# Nanobody substitutions on a helical face of a bacterial PIN domain

A tyrosine stood out on the target, a bacterial PIN domain-containing protein, amid a largely helical patch of aliphatic side chains bordered by charged and polar ones. The binder was a 112-residue nanobody, numbered sequentially along its chain. All structures and binding effects here were computed, and only experiments could confirm them.

Target: MGQIVALLDACVLYSAPLRDLFVQLAVDGVYQAKWTNQIHDEWIDSILKVRSDINRESLEYVRDLMNRHVADSMVEDYQSLIQNLILPDPKDRHILAAAIQVNARIITFNLVDFPTKILDCSNSLFHQ

Starting nanobody: EVQLVESGGGLVQAGGSLRLSCVASGITFRRLFMAWYRQPPGNERDWVATIRLGGTDYADSVKGRFTVSRDNAKNTLYLQMNSLEPEDTATYYCWDYSDFIWGQGTLVTVSS

Co-folded model of the target and the binder:
Amino acid sequence: MGQIVALLDACVLYSAPLRDLFVQLAVDGVYQAKWTNQIHDEWIDSILKVRSDINRESLEYVRDLMNRHVADSMVEDYQSLIQNLILPDPKDRHILAAAIQVNARIITFNLVDFPTKILDCSNSLFHQ
Amino acid sequence: EVQLVESGGGLVQAGGSLRLSCVASGITFRRLFMAWYRQPPGNERDWVATIRLGGTDYADSVKGRFTVSRDNAKNTLYLQMNSLEPEDTATYYCWDYSDFIWGQGTLVTVSS
């Protein structure tokens, strides 16, 4: 039985305590974390909208550290899957497409926007 | 609310040493990535050193002279500065990459 593979949505990475927790767990080998450049851009853009005192370079440095410390975390080659996906919000298609590409579970707070069979155990970790 | 407080700055002769501390308060979880920056008088803040999981990184100008370390039990980041030069004169700031916040700074003055 293999290690759990989980794709982290931008809303999870936006939260400093959750970002640090999930990165630490992945580095410790508890699970295999996955994310994309678009996911990074989304949480970074979200922080920049409310924190005018932060420059993007500082956030991109954190992105680079996350990629450096979490082996095999970056998902690529999923974009061709997007056009065939039907979701309540089309902007969430890239999350589902990336999860399908690497057969990952999705960790998110936005359960309404994803098919329930893709979100198997993520709620048990973050019921709130 | 997370706050960073630096200490240990002061006046020192060239060739001397200082140890700076940065105490993080209001945190409930260990910070993965922290850094030291410095702002020389009349200039922009410059990166000095980063402590990360499994390692440290240093600006070329301080390699071999400065050492960053931390005590996770005390939530304290340290900067050991040896062989200080007048060009090291600056206000030194602690930086937290989790919440992207600065400390208040501690002034280091290196006299020739």

Each variant was compared with the baseline, the best design up to that point. Substitutions always refer to the nanobody.

## Contacts across the three loops

Arg52Asp, Leu53Lys and Phe100Tyr had a strongly negative predicted effect on binding. In CDR2, Arg52 had lain near the target's like-charged Arg68, and Leu53 against its His69. In CDR3, Phe100 had nestled among target Ile54, Ser58, Leu59 and Val62. The variant had no reliable pose, so any benefit of reversing the charge went unseen.

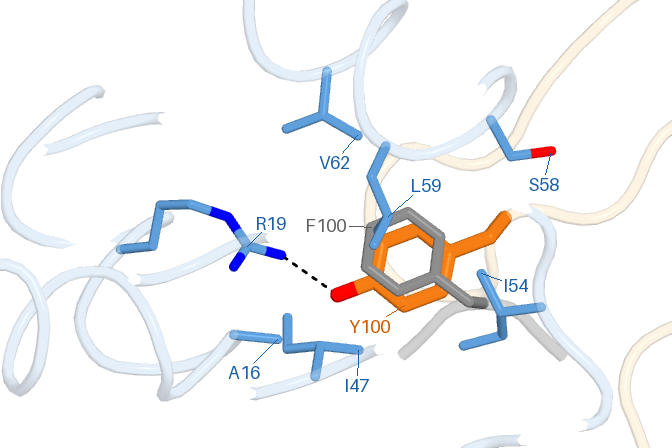
Phe100Tyr near target Ile54, Leu59 and Val62, with the old side chain gray, the new one orange and target residues blue. The close-ups each come from a single predicted structure, whose polar contacts are dashed; a bond that most other predictions lack is treated as absent in the text.

Leu32Tyr, Thr50Asn and Tyr97Leu greatly weakened predicted binding. Leu32 in CDR1 had touched target Asp20, Val23 and Gln24, while Thr50 in CDR2 and Tyr97 in CDR3 both met the target's Tyr61. Reshaping both areas at once left the placement uncertain.

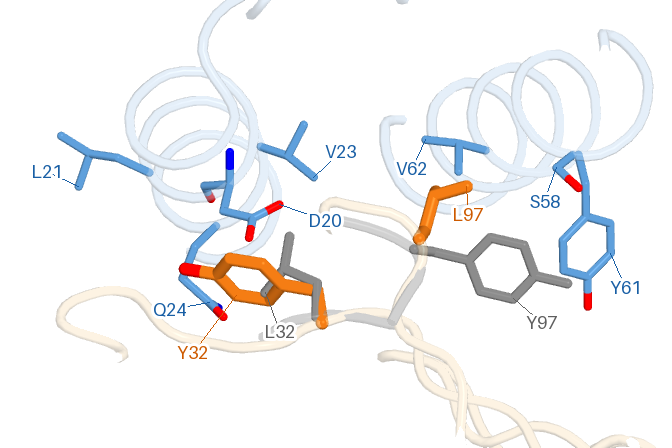
Tyr97Leu and Leu32Tyr laid onto the earlier pose, near target Asp20, Gln24, Tyr61 and Val62.

The Leu32Ala, Arg52Tyr variant was expected to bind far less tightly than the baseline. Alanine offered less surface to target Val23, and tyrosine removed the charge near Arg68, but without a dependable pose their effects could not be separated.

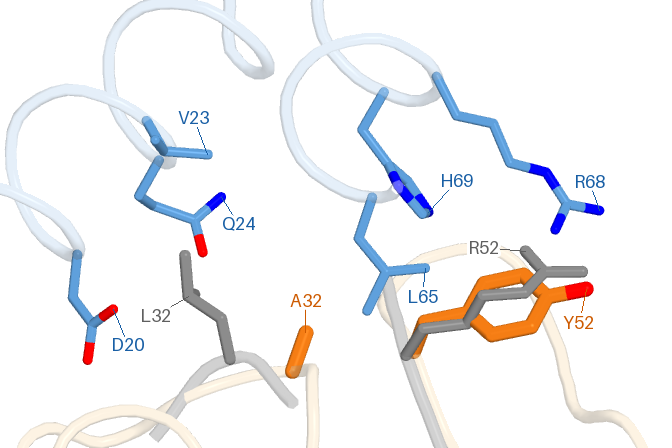
Arg52Tyr and Leu32Ala laid onto the earlier pose, near target Val23, Gln24, Arg68 and His69.

The computed effect of Phe29Tyr with Tyr97Leu was negative. Phe29 in CDR1 had rested on target Leu21, and Tyr97 on Tyr61 and Val62. One position gained a hydroxyl and the other lost its ring, and no clear binding mode emerged.

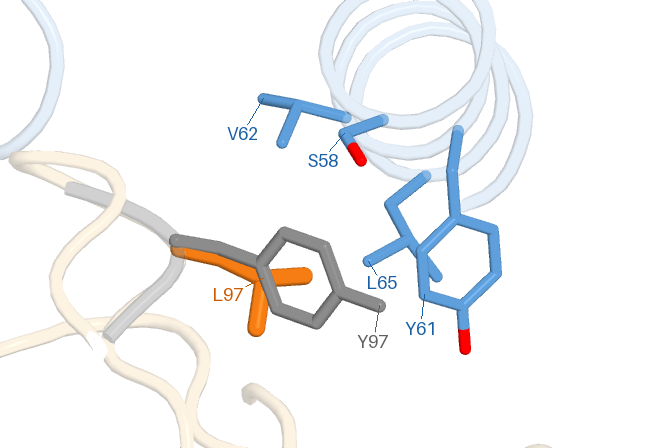
Tyr97Leu beside target Ser58, Tyr61, Val62 and Leu65.

Phe29Ile and Leu32Phe sharply weakened modelled binding. Both kept CDR1 hydrophobic where it had faced target Asp20 through Gln24, so shape may have mattered, although the pose was too uncertain to tell.

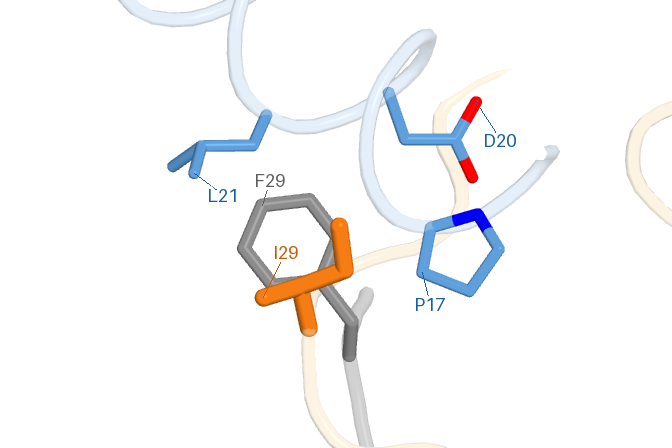
Phe29Ile near target Pro17, Asp20 and Leu21.

With Phe29Tyr and Tyr97His, the nanobody was predicted to bind much less tightly. Histidine offered a smaller, more polar ring to target Tyr61 and Val62, plausibly a poor match, but no trustworthy structure supported that inference.

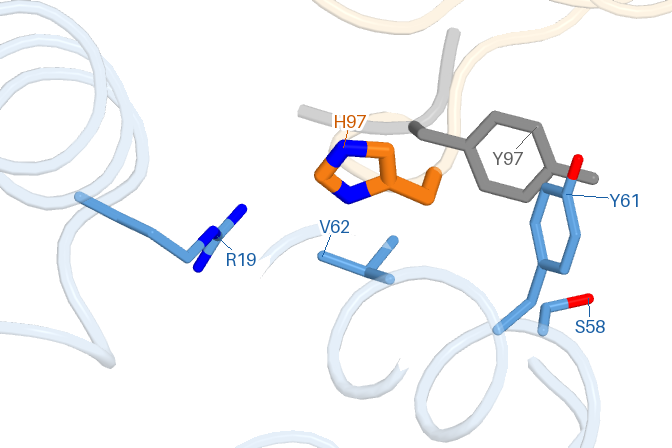
Tyr97His laid onto the earlier pose, near target Arg19, Tyr61 and Val62.

Leu32Phe with Arg52Lys had a negative predicted effect. Lysine preserved the positive charge that had neighboured target Arg68, and phenylalanine added bulk at the position facing Val23. The new contacts remained unresolved.

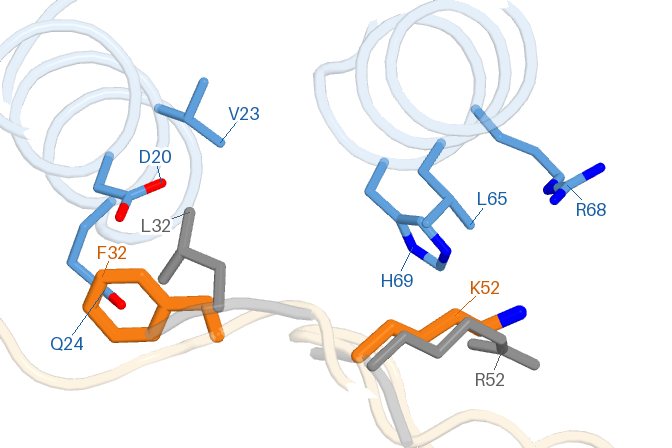
Arg52Lys and Leu32Phe near target Val23, Gln24, Arg68 and His69.

Phe33Gly, Arg52Glu and Phe100Tyr severely weakened computed binding. Glycine removed the CDR1 ring that had covered target Leu65, and tyrosine added polarity to the ring facing Leu59 and Val62. Glutamate might have complemented Arg68, but the complex could not be modelled with confidence.

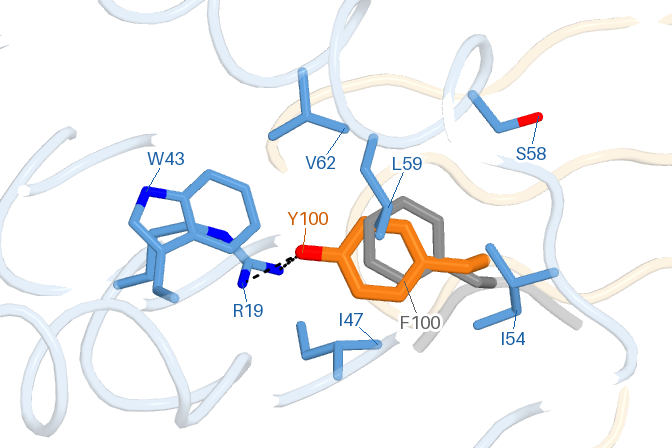
Phe100Tyr among target Arg19, Trp43, Ile47, Leu59 and Val62.

The Leu53Gly, Phe100Leu variant was expected to bind less tightly. Both substitutions reduced hydrophobic surface, at the positions facing target His69 and the Ile54 pocket respectively. That may explain the loss, though the pose was unreliable.

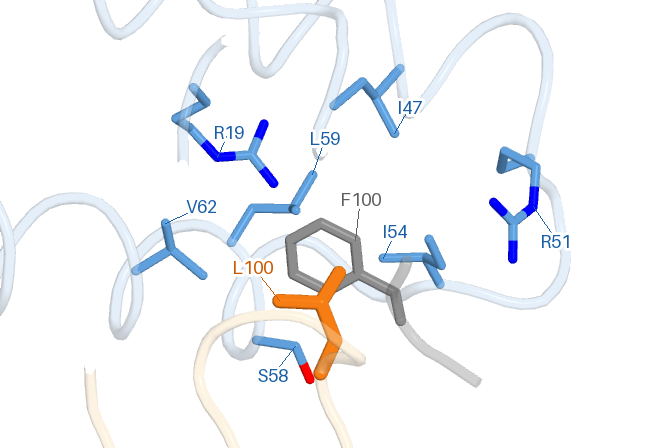
Phe100Leu near target Ile47, Ile54, Leu59 and Val62.

The predicted effect of Phe29Lys with Tyr97Met was strongly negative. Flexible chains, one of them charged, replaced rings that had lain on target Leu21, Tyr61 and Val62. No settled pose showed which mattered.

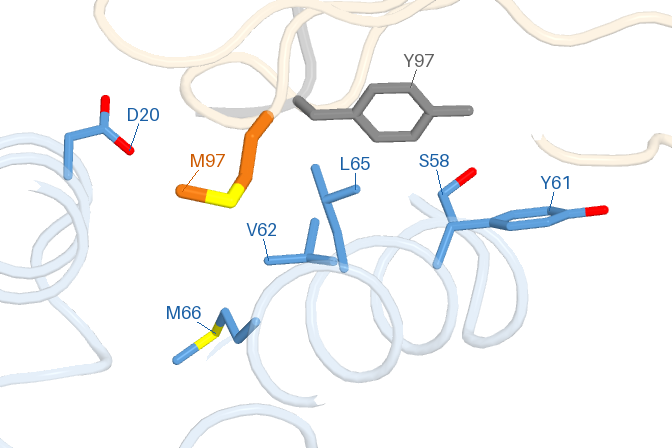
Tyr97Met near target Tyr61, Val62, Leu65 and Met66.

## The helix from Ser58 to His69 and the Gln24 flank

Arg52Tyr with Tyr97Leu improved predicted binding and became the baseline. Tyr52 kept the contact with target His69 without placing a positive charge near Arg68, and Leu97 still lay against Tyr61 and Val62. Nanobody Leu53 lost its backbone hydrogen bond to His69 and now met Gln24, the Leu32 backbone bonded to Asp20, and Trp95 reached Ser58.

Relief of repulsion was a plausible contributor. However, both substitutions had appeared in losing variants with other partners, so their value probably depended on context.

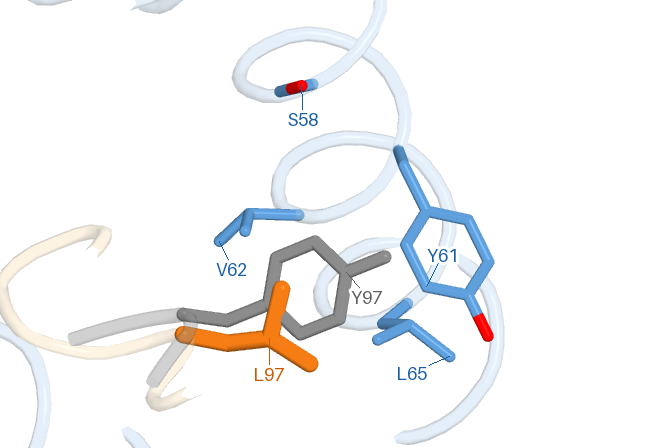
Tyr97Leu beside target Ser58, Tyr61, Val62 and Leu65.

The Phe29Tyr, Phe33Asn, Leu53Phe variant was expected to bind more tightly, and all three were carried forward. Phe53 spread across target Asp20, Val23 and Gln24, where leucine had met only Gln24, while Leu32 withdrew from Asp20 and Val23. Asn33 gave up target Leu65 and only grazed Asp20, but Leu97 picked up Leu65. Tyr29 retained Pro17, losing Ala16 and Asp20.

Nanobody Arg31 also gained a hydrogen bond to Gln24, and Trp95 reached Val62. The broader ring at 53 may have helped, but it was not tested separately.

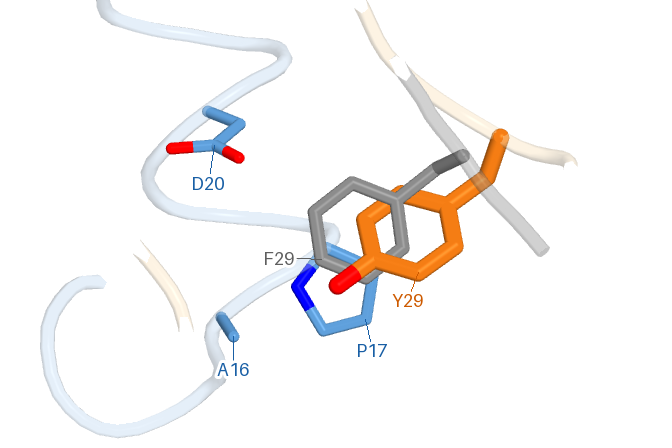
Phe29Tyr near target Ala16, Pro17 and Asp20.

Thr50Phe with Trp95Gln had a strongly negative computed effect. Thr50 had hydrogen-bonded to target Tyr61 and touched Leu65, whereas phenylalanine merely leaned on Tyr61. In CDR3, Gln95 made no lasting contact where tryptophan had covered Ser58 and Val62. Hydrogen bonds from framework Trp47 to Tyr61 and from Arg31 to Gln24 also vanished, suggesting that bulk could not replace these polar contacts.

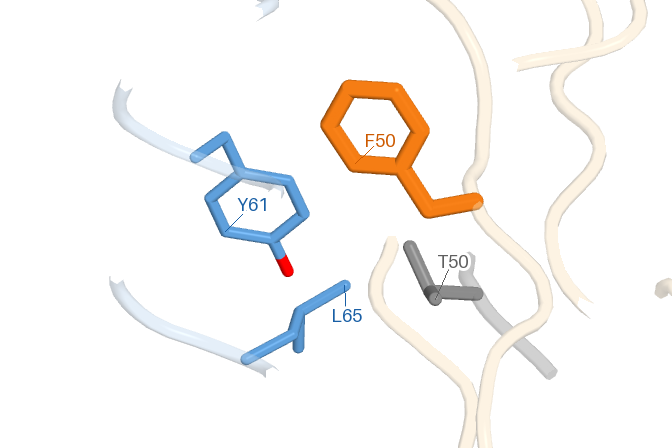
Thr50Phe beside target Tyr61 and Leu65.

Thr50Leu, Phe53Leu and Phe100Tyr weakened predicted binding, and the pose shifted. Leu50 left target Tyr61 for His69, and Leu53 kept only Gln24, adding a backbone hydrogen bond. Tyr100 bonded to Arg19 and, through backbone, to Ser58, but lost Trp43, Ile47 and the backbone bond to Arg51. The nanobody's Trp47 and Arg31 again lost their hydrogen bonds, and the new ones apparently did not compensate.

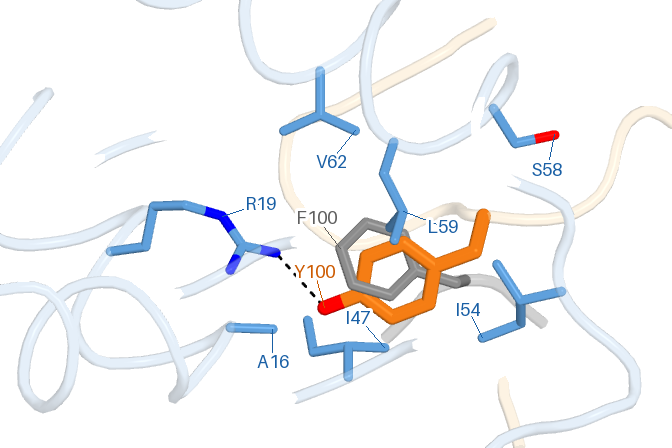
Phe100Tyr near target Arg19, Ile47, Ser58 and Val62.

## The rim and the pocket around CDR3

With Gly55Ser and Asp99Tyr, the nanobody was predicted to bind more tightly, and this became the baseline. In CDR2, glycine had scarcely reached target His69, while serine rested against it and formed a hydrogen bond. Tyr99 kept the backbone bond to target Arg51 and laid its ring on Ala16 and Pro17, as Tyr29 left Pro17. Leu97 regained Val62. Both substitutions added contacts, so either could have contributed.

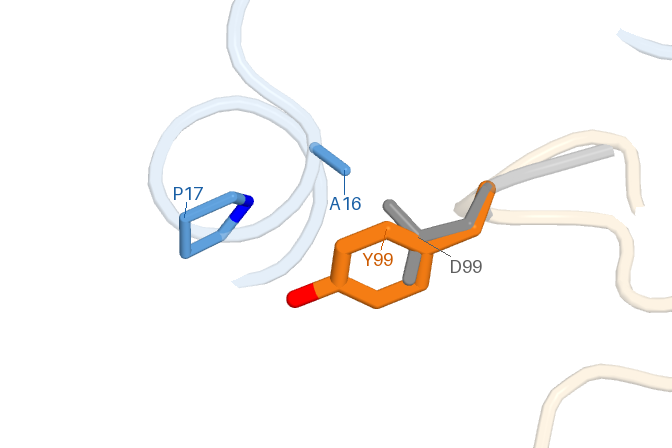
Asp99Tyr beside target Ala16 and Pro17.

The predicted effect of Trp95Asn with Phe100Trp was about neutral, and the baseline stayed. Asn95 lost target Ser58 and Val62, and Leu97 also lost Val62. Trp100 kept the Arg51 backbone bond, Ile54 and Val62, trading Arg19, Trp43, Ile47 and Leu59 for Ser58 and Tyr61. The larger ring perhaps covered some of the surface vacated by Trp95.

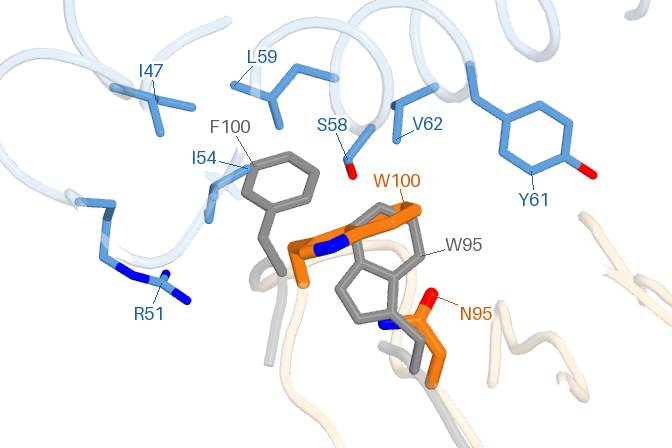
Phe100Trp and Trp95Asn near target Ile54, Ser58, Tyr61 and Val62.

Tyr52Arg and Leu97Asp greatly weakened modelled binding. Tyr52 had covered target Leu65 and His69, and Leu97 had met Tyr61, Val62 and Leu65. Charges were probably ill suited to this hydrophobic stretch, although no credible pose was obtained.

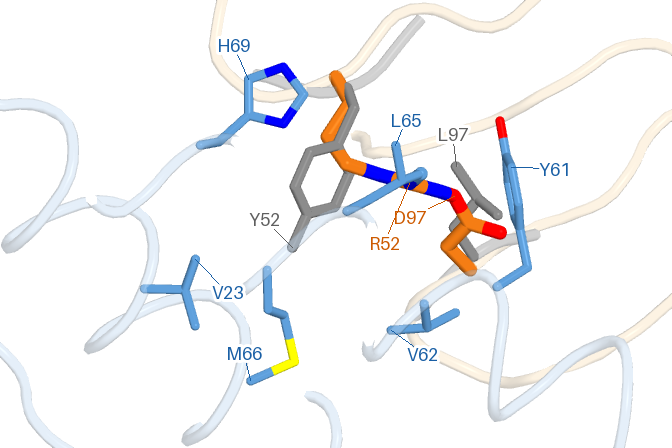
Leu97Asp and Tyr52Arg near target Tyr61, Val62, Leu65 and His69.

The Leu97Met, Tyr99Phe, Phe100Gly variant was expected to bind far less tightly. The first two substitutions were conservative, whereas glycine removed the ring lodged among target Trp43, Ile47, Ile54, Leu59 and Val62. An emptied pocket was the likeliest cause, but the change was not isolated and the pose was uncertain.

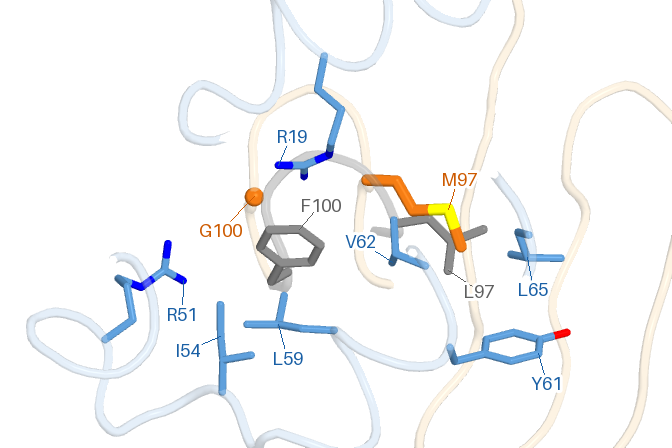
Phe100Gly and Leu97Met near target Ile54, Leu59, Tyr61 and Val62.

## What the target wanted

The best design carried Phe29Tyr, Phe33Asn, Arg52Tyr, Leu53Phe, Gly55Ser, Tyr97Leu and Asp99Tyr. Its predicted binding was far better than that of the start, with a confidently modelled interface.

Final nanobody: EVQLVESGGGLVQAGGSLRLSCVASGITYRRLNMAWYRQPPGNERDWVATIYFGSTDYADSVKGRFTVSRDNAKNTLYLQMNSLEPEDTATYYCWDLSYFIWGQGTLVTVSS

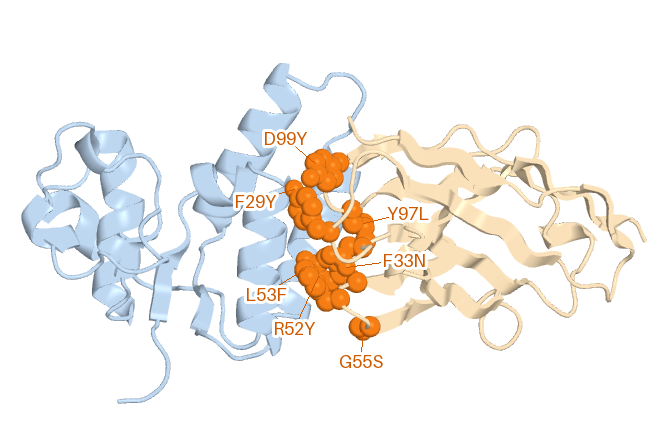
The final complex, with the target pale blue, the nanobody pale orange and side chains that differ from the start as orange spheres.

The predictions favored a largely hydrophobic CDR3. Phe100 filled the pocket lined by target Arg19, Trp43, Ile47, Ile54, Leu59 and Val62, Leu97 met Tyr61, Val62 and Leu65, and Tyr99 covered Ala16 and Pro17. Trp95 lay on Ser58 and Val62, though it could be spared when position 100 was tryptophan. In CDR2, the favored design had uncharged aromatics, with Tyr52 on target Leu65 and His69 and Phe53 on Asp20, Val23 and Gln24.

Hydrogen bonds accompanied this packing. Small hydroxyl side chains served at Thr50 for target Tyr61, Ser55 for His69 and Ser98 for Asp20. Nanobody Trp47 also bonded to Tyr61 and Arg31 to Gln24, while the CDR3 backbone engaged target Arg19 and Arg51.

Because substitutions came in groups, the cautions applied to combinations. The predictions disfavored variants that introduced charge at 52 or 97, replaced Leu32, put a larger or hydroxyl-free side chain at 50, or placed tyrosine or a smaller residue at 100.